# Minibinder against Phosphate import ATP-binding protein PstB

Target: phosphate import ATP-binding protein PstB (bacterial), sequence: MQLRARVGMVFQKPNPFPKSIFENVAYAPRIHGTASNKAELEDIVVNSLRRAGLYEEVKDRLDEPGTGLSGGQQQRLCIARAISVNPEVLLMDEPCSALDPIATAKIETLIDELRETLCIVIVTHSMQQAARVSQRTAFFHLGKIIEVDDTTAMFTNPKDVKTQDYITGRFG

Starting template, a 67-residue minibinder: DPYKGLKFTINSVEFKGDELVVGVLVEKEKLEDDEYLMRAALYVYDLFSDFIKEQGIKYVLVNFAPQ

Co-folded model of the target and the binder:
């Protein structure tokens, strides 16, 4: 069964798996079954690393740990991992905020290039600010939309018992 | 197409345990349009459906704010 990999995610802090560079990128293609054999998997990994602008820097050390890379390289490794299954959307949550200016410039250039072939959504907002400025909220429980209401009303006087239980459990 | 005419920006995504919170920026005029917000929320849910399933997410909040 092929799971649909609709959203690739890149987080603010580089989060390479405690695995080799190769295995970091190969993980999602294996789970989603997008490679028919070992040679195809290797092509996906190499191509993903090239698209992330990392391959030439690491081509002789693919079996080495991804966590041994610089922060900027680790972030590009995470990008390679995210794009390896050709997602519909690449979501980047403050992808440069933990990086120095030189690494930031490389990532920004890479993002511009990737936009030619991917839909990229960049988020630069903290959770605290998003919650503070939110005006309307839709709440889902187990795949069902339960209510849409003013954000303040939902958290102070929720209308549905499922919402009440969520609020109580989250703050209780 | 139930999602025709939707125009919004996802500006934050956070998940912890079994909950996912997505921040979405919409045109200010749309903040009082419950049908529009419901369609946008359903679109956002569908966009994350594989992630929700894989991570065992039980609770999703879609938070709307003006652009």
């Amino acid at each position: 069964m092929q799971l649909r990999a609709r959203v690739g995610m890149v987080f603010q802090k580089p989060n390479p798996f405690p695995k080799s560079i190769f295995e970091n990128v190969a993980y999602a293609p294996r789970i989603h079954g997008t490679a028919s054999n070992k040679a195809e998997l290797e092509d996906i990994v190499v191509n993903s690393l090239r698209r992330a602008g990392l391959y030439e820097e690491v081509k002789d050390r693919l079996d080495e740990p991804g966590t041994g890379l610089s922060g900027g390289q680790q972030q590009r490794l995470c990008i390679a991992r995210a794009i390896s299954v050709n997602p519909e959307v690449l979501l980047m949550d403050e992808p440069c905020s933990a990086l120095d200016p030189i690494a930031t410039a490389k990532i920004e250039t890479l993002i511009d290039e990737l936009r030619e072939t991917l839909c990229i959504v960049i988020v630069t907002h903290s959770m605290q600010q998003a919650a503070r400025v939110s005006q309307r909220t839709a709440f889902f429980h187990l795949g069902k939309i339960i209510e849409v209401d003013d954000t303040t009303a939902m958290f102070t006087n929720p209308k549905d018992v499922k919402t009440q239980d969520y609020i109580t459990g989250r703050f209780g | 197409d139930p999602y025709k005419g939707l125009k919004f920006t996802i500006n934050s995504v956070e998940f912890k345990g079994d909950e996912l919170v997505v921040g979405v920026l919409v045109e200010k005029e749309k903040l009082e349009d419950d049908e529009y917000l419901m369609r946008a929320a359903l679109y956002v849910y569908d966009l994350f459906s594989d992630f929700i399933k894989e991570q065992g997410i039980k609770y999703v909040l879609v938070n709307f704010a003006p652009q």

Every structure and every binding effect on this page was computed; none was measured in a lab.

## 1. E14Q + D46H + F48I

In the template, E14 on strand 1 packed on the target's M127. On helix 2, D46 held a salt bridge with the target's R6, and F48 packed on its L91. Bearing the E14Q + D46H + F48I substitutions, the binder was predicted to bind the target with unchanged strength, so the template stayed. Q14 now hydrogen-bonded to target D93, H46 packed on L3 and I48 on M9. The lost salt bridge was probably offset by small gains elsewhere, such as L37 packing on V148.

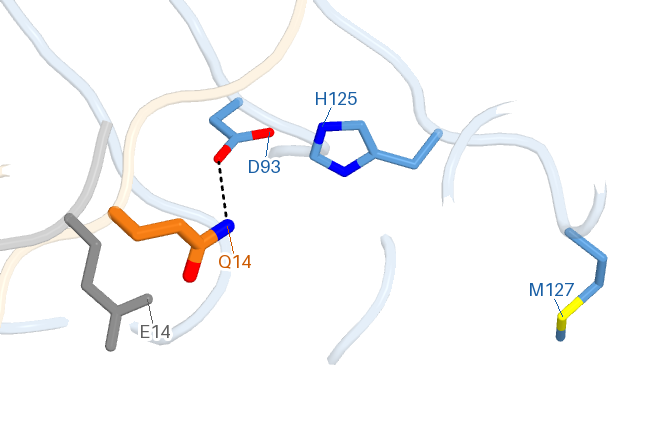
Close-up of E14Q beside target residues D93, H125 and M127, with the old side chain in gray, the new one in orange and the target in blue. Here and below, any dashes link polar atoms that lie close in one sampled model; a bond that most other predictions lack is treated as absent in the text.

## 2. E32D + F48H + V60H

E32 on helix 1 only grazed the target's R136, and F48 packed on L91. V60, on strand 3, packed on target F140 and paired with it backbone to backbone. In silico, E32D + F48H + V60H should greatly lower affinity for the target, and the template was kept. The model could not place this variant reliably, so there were no new contacts to read. One plausible reason is that histidine, being more polar, suited neither greasy spot, at L91 or at F140.

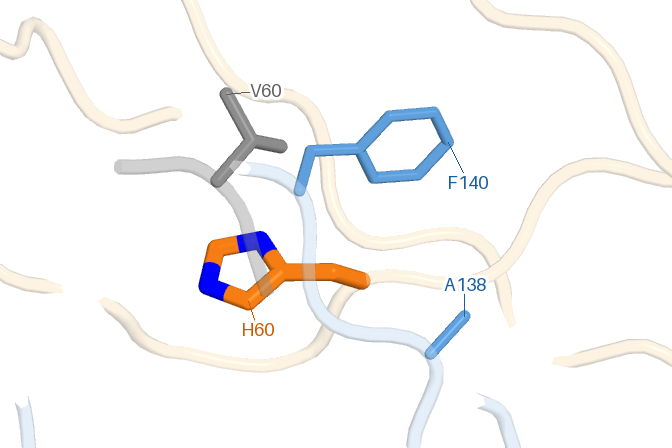
Close-up of V60H near target A138 and F140, with the variant laid onto the earlier design's pose.

## 3. M38F + A41L + N63T

Two of these mutations sat on helix 2, where M38 lightly touched the target's I145 and V148 and A41 packed on F140. The third was on strand 3, where N63 packed on S134 and hydrogen-bonded to T137. Following M38F + A41L + N63T, this binder was expected to bind the target more weakly, and the template did not change. No dependable pose came back. The bulkier leucine at 41 may have crowded F140, but the three mutations were not separated.

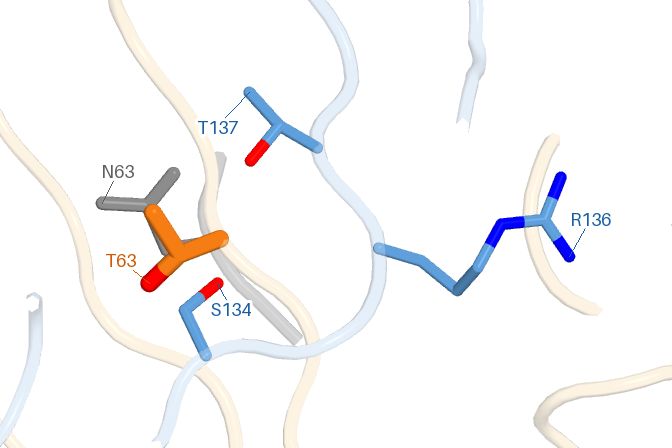
Close-up of N63T near target S134, R136 and T137, with the variant laid onto the earlier design's pose.

## 4. K58E

K58 sat in the loop before strand 3. It packed on the target's L142 and paired with it through the backbone. In this model, K58E appeared to leave the binder better at binding the target, and the variant became the new template. E58 kept both L142 contacts and added packing and a hydrogen bond to target H141. That bond is the likely reason, since glutamate is a natural partner for histidine. As the only mutation, K58E earns the credit itself.

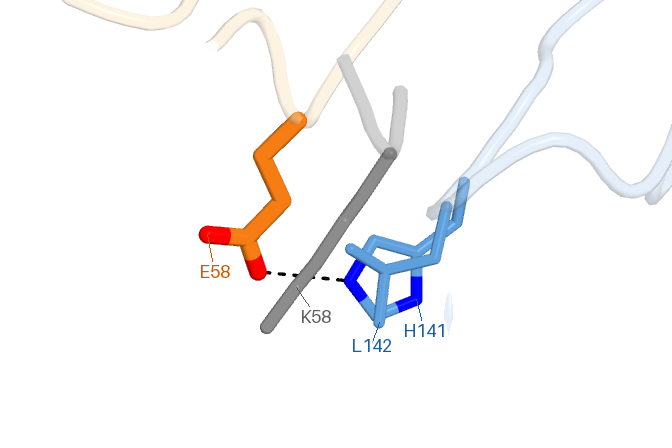
Close-up of K58E beside target residues H141 and L142.

## 5. E32D + M38E + V60M

E32 still only grazed target R136, M38 lightly touched I145, and V60 packed on and paired with F140. Bearing the E32D + M38E + V60M substitutions, the binder was predicted to bind the target as strongly as before, so the template stayed. D32 sat much as E32 had, E38 packed on I145, and M60 kept both F140 contacts, presumably because methionine is also greasy. Backbone pairing of V13 and F15 with target T124 was lost, with no visible cost in the prediction.

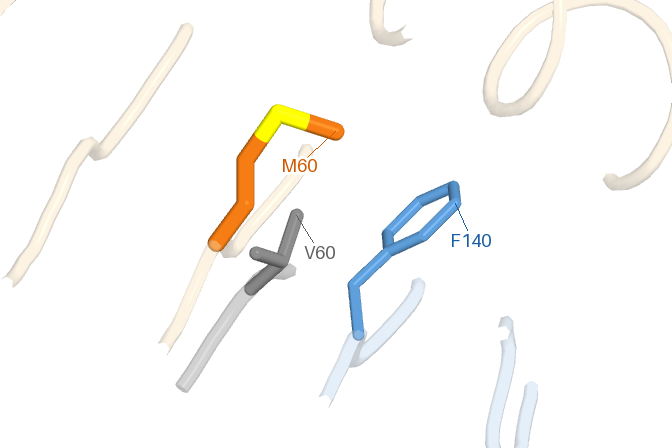
Close-up of V60M beside target residue F140.

## 6. Y45H + L61S + F64E

On helix 2, Y45 packed on the target's F140 and G143 and hydrogen-bonded to the backbone of G143. On strand 3, L61 packed among T137, F139, F155 and Y166, while F64 packed on R136 and paired through its backbone with Q135 and R136. In silico, Y45H + L61S + F64E should sharply lower affinity for the target; the template was retained. The variant had no reliable pose. Small, polar serine probably filled L61's largely greasy site poorly, though any of the three could have contributed.

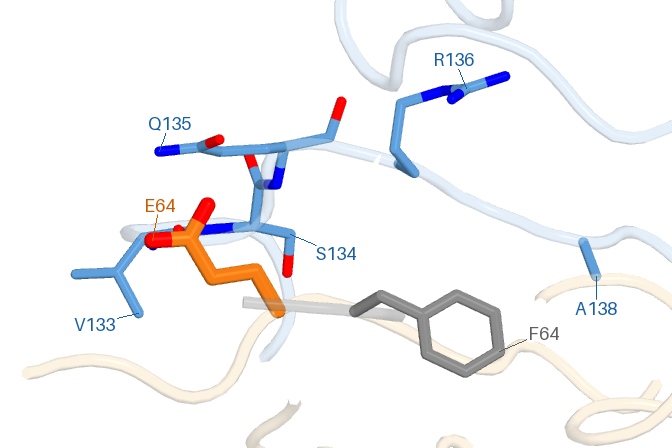
Close-up of F64E near target V133, S134, Q135, R136 and A138, with the variant laid onto the earlier design's pose.

## 7. I10R + L37Y + N63P

I10 on strand 1 lay close to the target's V89, C119 and V121. L37 on helix 2 packed on R136, and N63 packed on S134 and hydrogen-bonded to T137. Following I10R + L37Y + N63P, this binder was expected to bind the target far more weakly, so nothing was carried forward. The model again offered no pose worth trusting. Arginine would put a charge beside greasy target residues, which may be part of the problem.

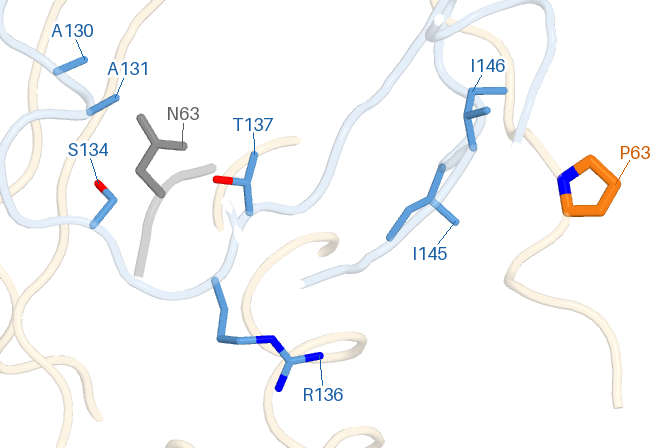
Close-up of N63P near target A130, A131, S134, R136, T137, I145 and I146, with the variant laid onto the earlier design's pose.

## 8. K7L + D46E + Q67N

K7 on strand 1 and Q67 at the end of the chain had no steady contact with the target, while D46 held its salt bridge with R6. In this model, K7L + D46E + Q67N appeared to leave the binder better at binding the target, and all three mutations entered the template. The whole pose shifted. L7 packed on target I111, R115 and I120, Y3 reached C119 and K4 reached T117, while E46 and N67 made only light contacts. Greasy L7 finding greasy neighbors is the likeliest reason, but the mutations were never tested apart.

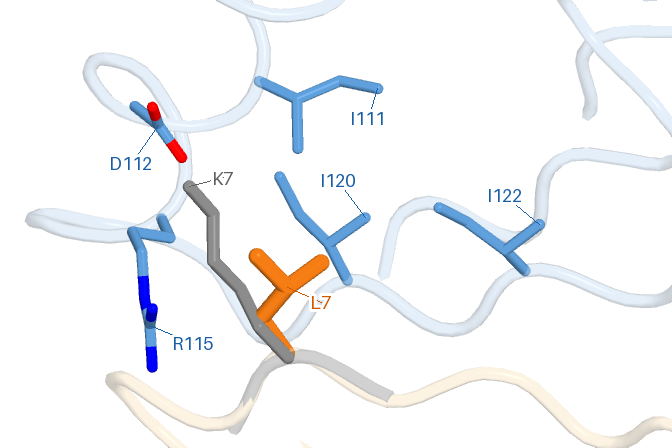
Close-up of K7L near target I111, D112, R115, I120 and I122, with the old binder laid onto the new pose.

## 9. T9I

T9, on strand 1, packed on the target's I122 and T124. Bearing the T9I substitution, the binder was predicted to bind the target less strongly, and the template kept its threonine. I9 packed on the same two residues, so the contacts do not explain the drop.

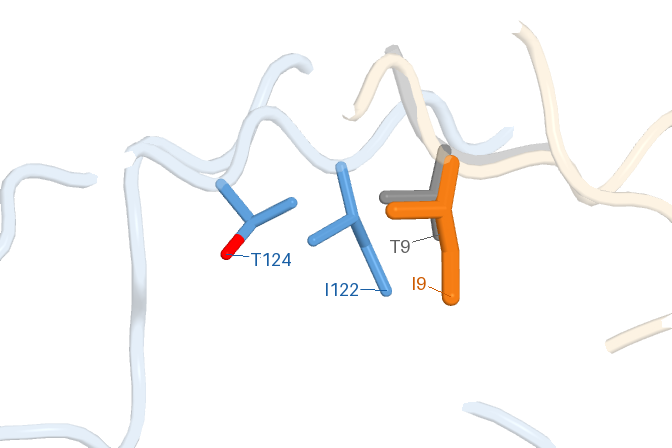
Close-up of T9I beside target residues I122 and T124.

## 10. T9I + M38E + L42K

T9 packed on the target's I122 and T124, M38 lightly touched I145, and L42 on helix 2 packed on F140. In silico, T9I + M38E + L42K should lower affinity for the target by a wide margin; the template was unchanged. I9 and K42 kept the old contacts, and E38 packed on I145. Elsewhere, G5 lost its backbone hydrogen bonds to target R115 and L7 lost I111. Weaker anchoring at that end of the binder may be the reason.

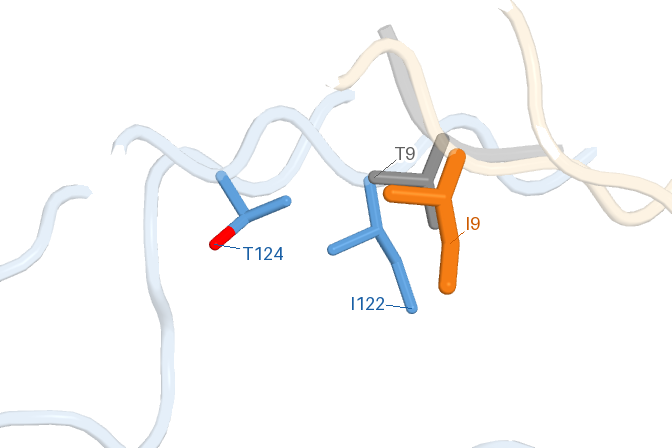
Close-up of T9I, from the variant that also carried M38E and L42K, beside target residues I122 and T124.

## 11. L42I + V62L + F64Y

L42 packed on target F140. On strand 3, V62 paired through its backbone with A138, and F64 paired with Q135 and R136 and packed on R136. Following L42I + V62L + F64Y, this binder was expected to bind the target much more weakly, and the template stood. No trustworthy pose emerged. All three swaps look mild on paper, and without contacts the cause stays open.

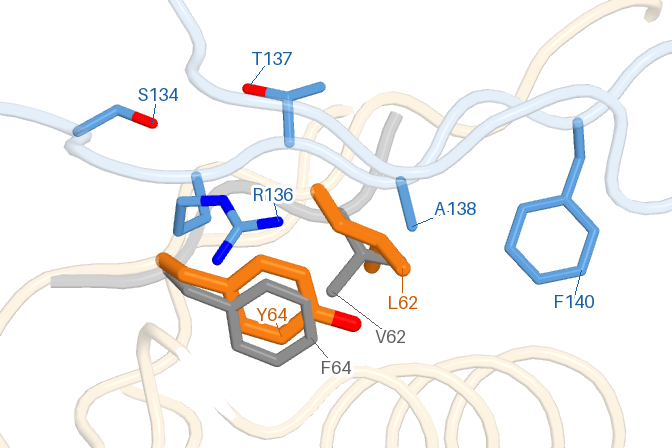
Close-up of F64Y and V62L near target S134, R136, T137, A138 and F140, with the variant laid onto the earlier design's pose.

## 12. E27V + M38H + F64L

E27, in a loop, formed a salt bridge with target R115. M38 lightly touched I145, and F64 packed on R136 and paired with the strand there. In this model, E27V + M38H + F64L appeared to leave the binder far worse at binding the target, so the template remained. H38 packed on I145 and L64 kept F64's contacts, but V27 touched nothing steadily. The pose moved, and Y3 and K4 lost their contacts. Uncharged valine cannot replace the salt bridge to R115, a likely part of the loss.

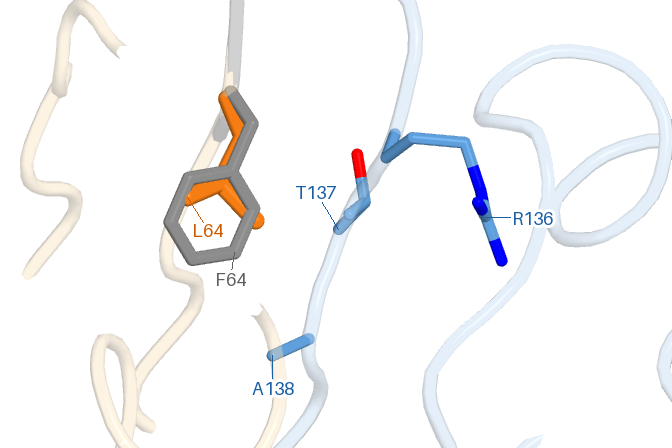
Close-up of F64L near target R136, T137 and A138, with the old binder laid onto the new pose.

## 13. A65S

A65, near the end of strand 3, lightly touched the target's R132, V133 and S134. Bearing the A65S substitution, the binder was predicted to bind the target less strongly, and alanine stayed in the template. S65 even gained a hydrogen bond to the backbone of V133, so the contacts leave this result unexplained.

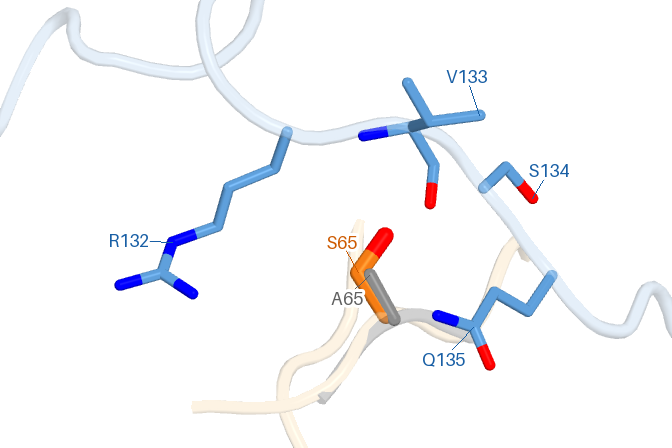
Close-up of A65S beside target residues R132, V133, S134 and Q135.

## 14. D18Y

D18, in the loop between strands 1 and 2, formed a salt bridge with target R170. In silico, D18Y should severely lower affinity for the target, and the template was kept. The variant could not be placed with confidence. Tyrosine has no negative charge to offer R170, which probably accounts for much of the loss.

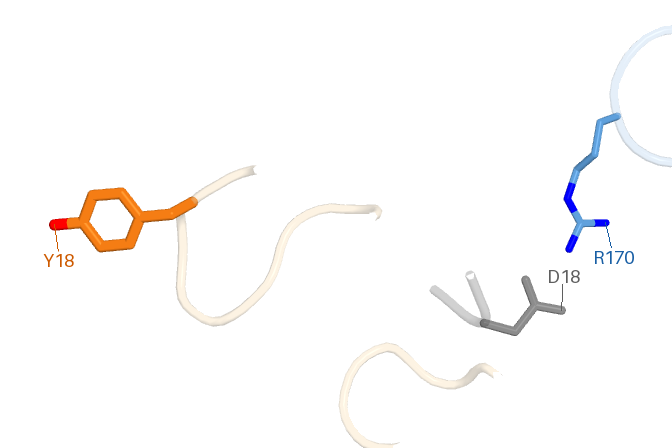
Close-up of D18Y near target R170, with the variant laid onto the earlier design's pose.

## 15. T9I + L47I + K53E

T9 packed on the target's I122 and T124. On helix 2, L47 lightly touched L3 and V121, and K53 made no steady contact. Following T9I + L47I + K53E, this binder was expected to bind the target far more weakly, so the template did not move. I9 kept its neighbors, I47 packed on V121 and E53 still touched nothing. The contacts give no clear reason for so large a drop.

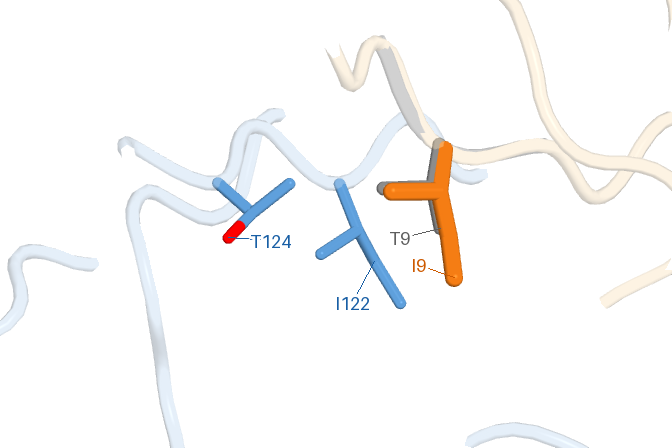
Close-up of T9I, from the variant that also carried L47I and K53E, beside target residues I122 and T124.

## 16. M38E + L42K + Y43V

All three mutations were on helix 2. M38 lightly touched target I145, L42 packed on F140, and Y43 packed on L3, V89 and V121. In this model, M38E + L42K + Y43V appeared to leave the binder far better at binding the target, and the variant became the template. E38 packed on I145, K42 stayed on F140 and V43 packed on C119. Y3 gained A5, E88 and V89. Smaller valine may have made room for Y3, but the credit belongs to the three together.

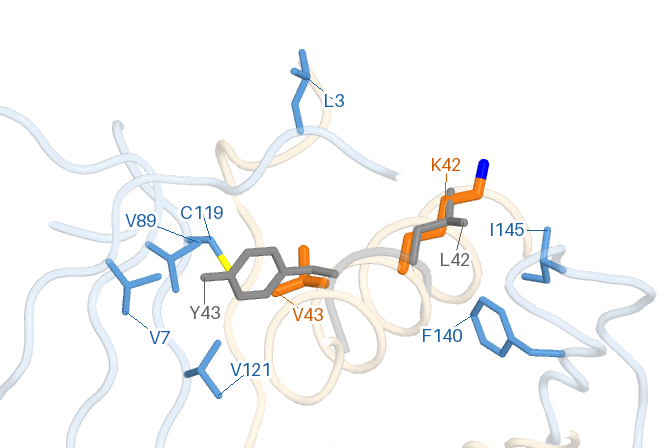
Close-up of Y43V and L42K near target L3, V7, V89, C119, V121, F140 and I145.

## Best design

This last variant was the best overall by prediction. It carries K7L, M38E, L42K, Y43V, D46E, K58E and Q67N relative to the start.

Final sequence: DPYKGLLFTINSVEFKGDELVVGVLVEKEKLEDDEYLERAAKVVYELFSDFIKEQGIEYVLVNFAPN

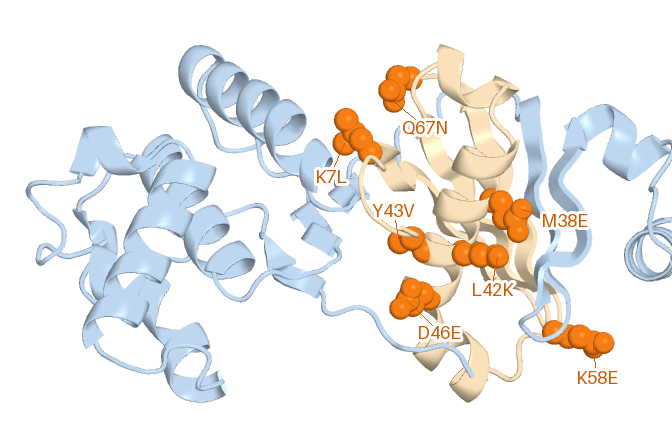
The whole final complex, with the target in pale blue, the binder in pale orange and the side chains that differ from the start as orange spheres.

## What this target wants from a binder

The predictions favor a binder strand, residues 58 to 64, paired with the target's edge from Q135 to L142. Glutamate at 58 is the best-supported choice there, having helped alone. Position 60 tolerated greasy V or M, whereas histidine appeared only in a failing combination. L61 and F64 are best left alone: every replacement tried came in a variant predicted to be far worse, though never by itself.

The target's arginines call for acids. D18 facing R170 has the clearest support, and E27 facing R115 looks valuable, though it was only tested in company.

On strand 1, the predictions favor leucine at 7, among I111, R115 and I120, and threonine at 9. T9I hurt alone and was present in two much worse combinations. A65 should stay too, since even serine cost predicted affinity.

Helix 2 lies against F140, I145 and C119. E38, K42 and V43 worked together, but E38 and K42 also appeared in a failing variant with T9I, so they are not reliable gains on their own.

Things to avoid are polar or charged swaps at greasy contacts, loss of acids facing arginines, and the assumption that an extra hydrogen bond or an unchanged contact means stronger predicted binding.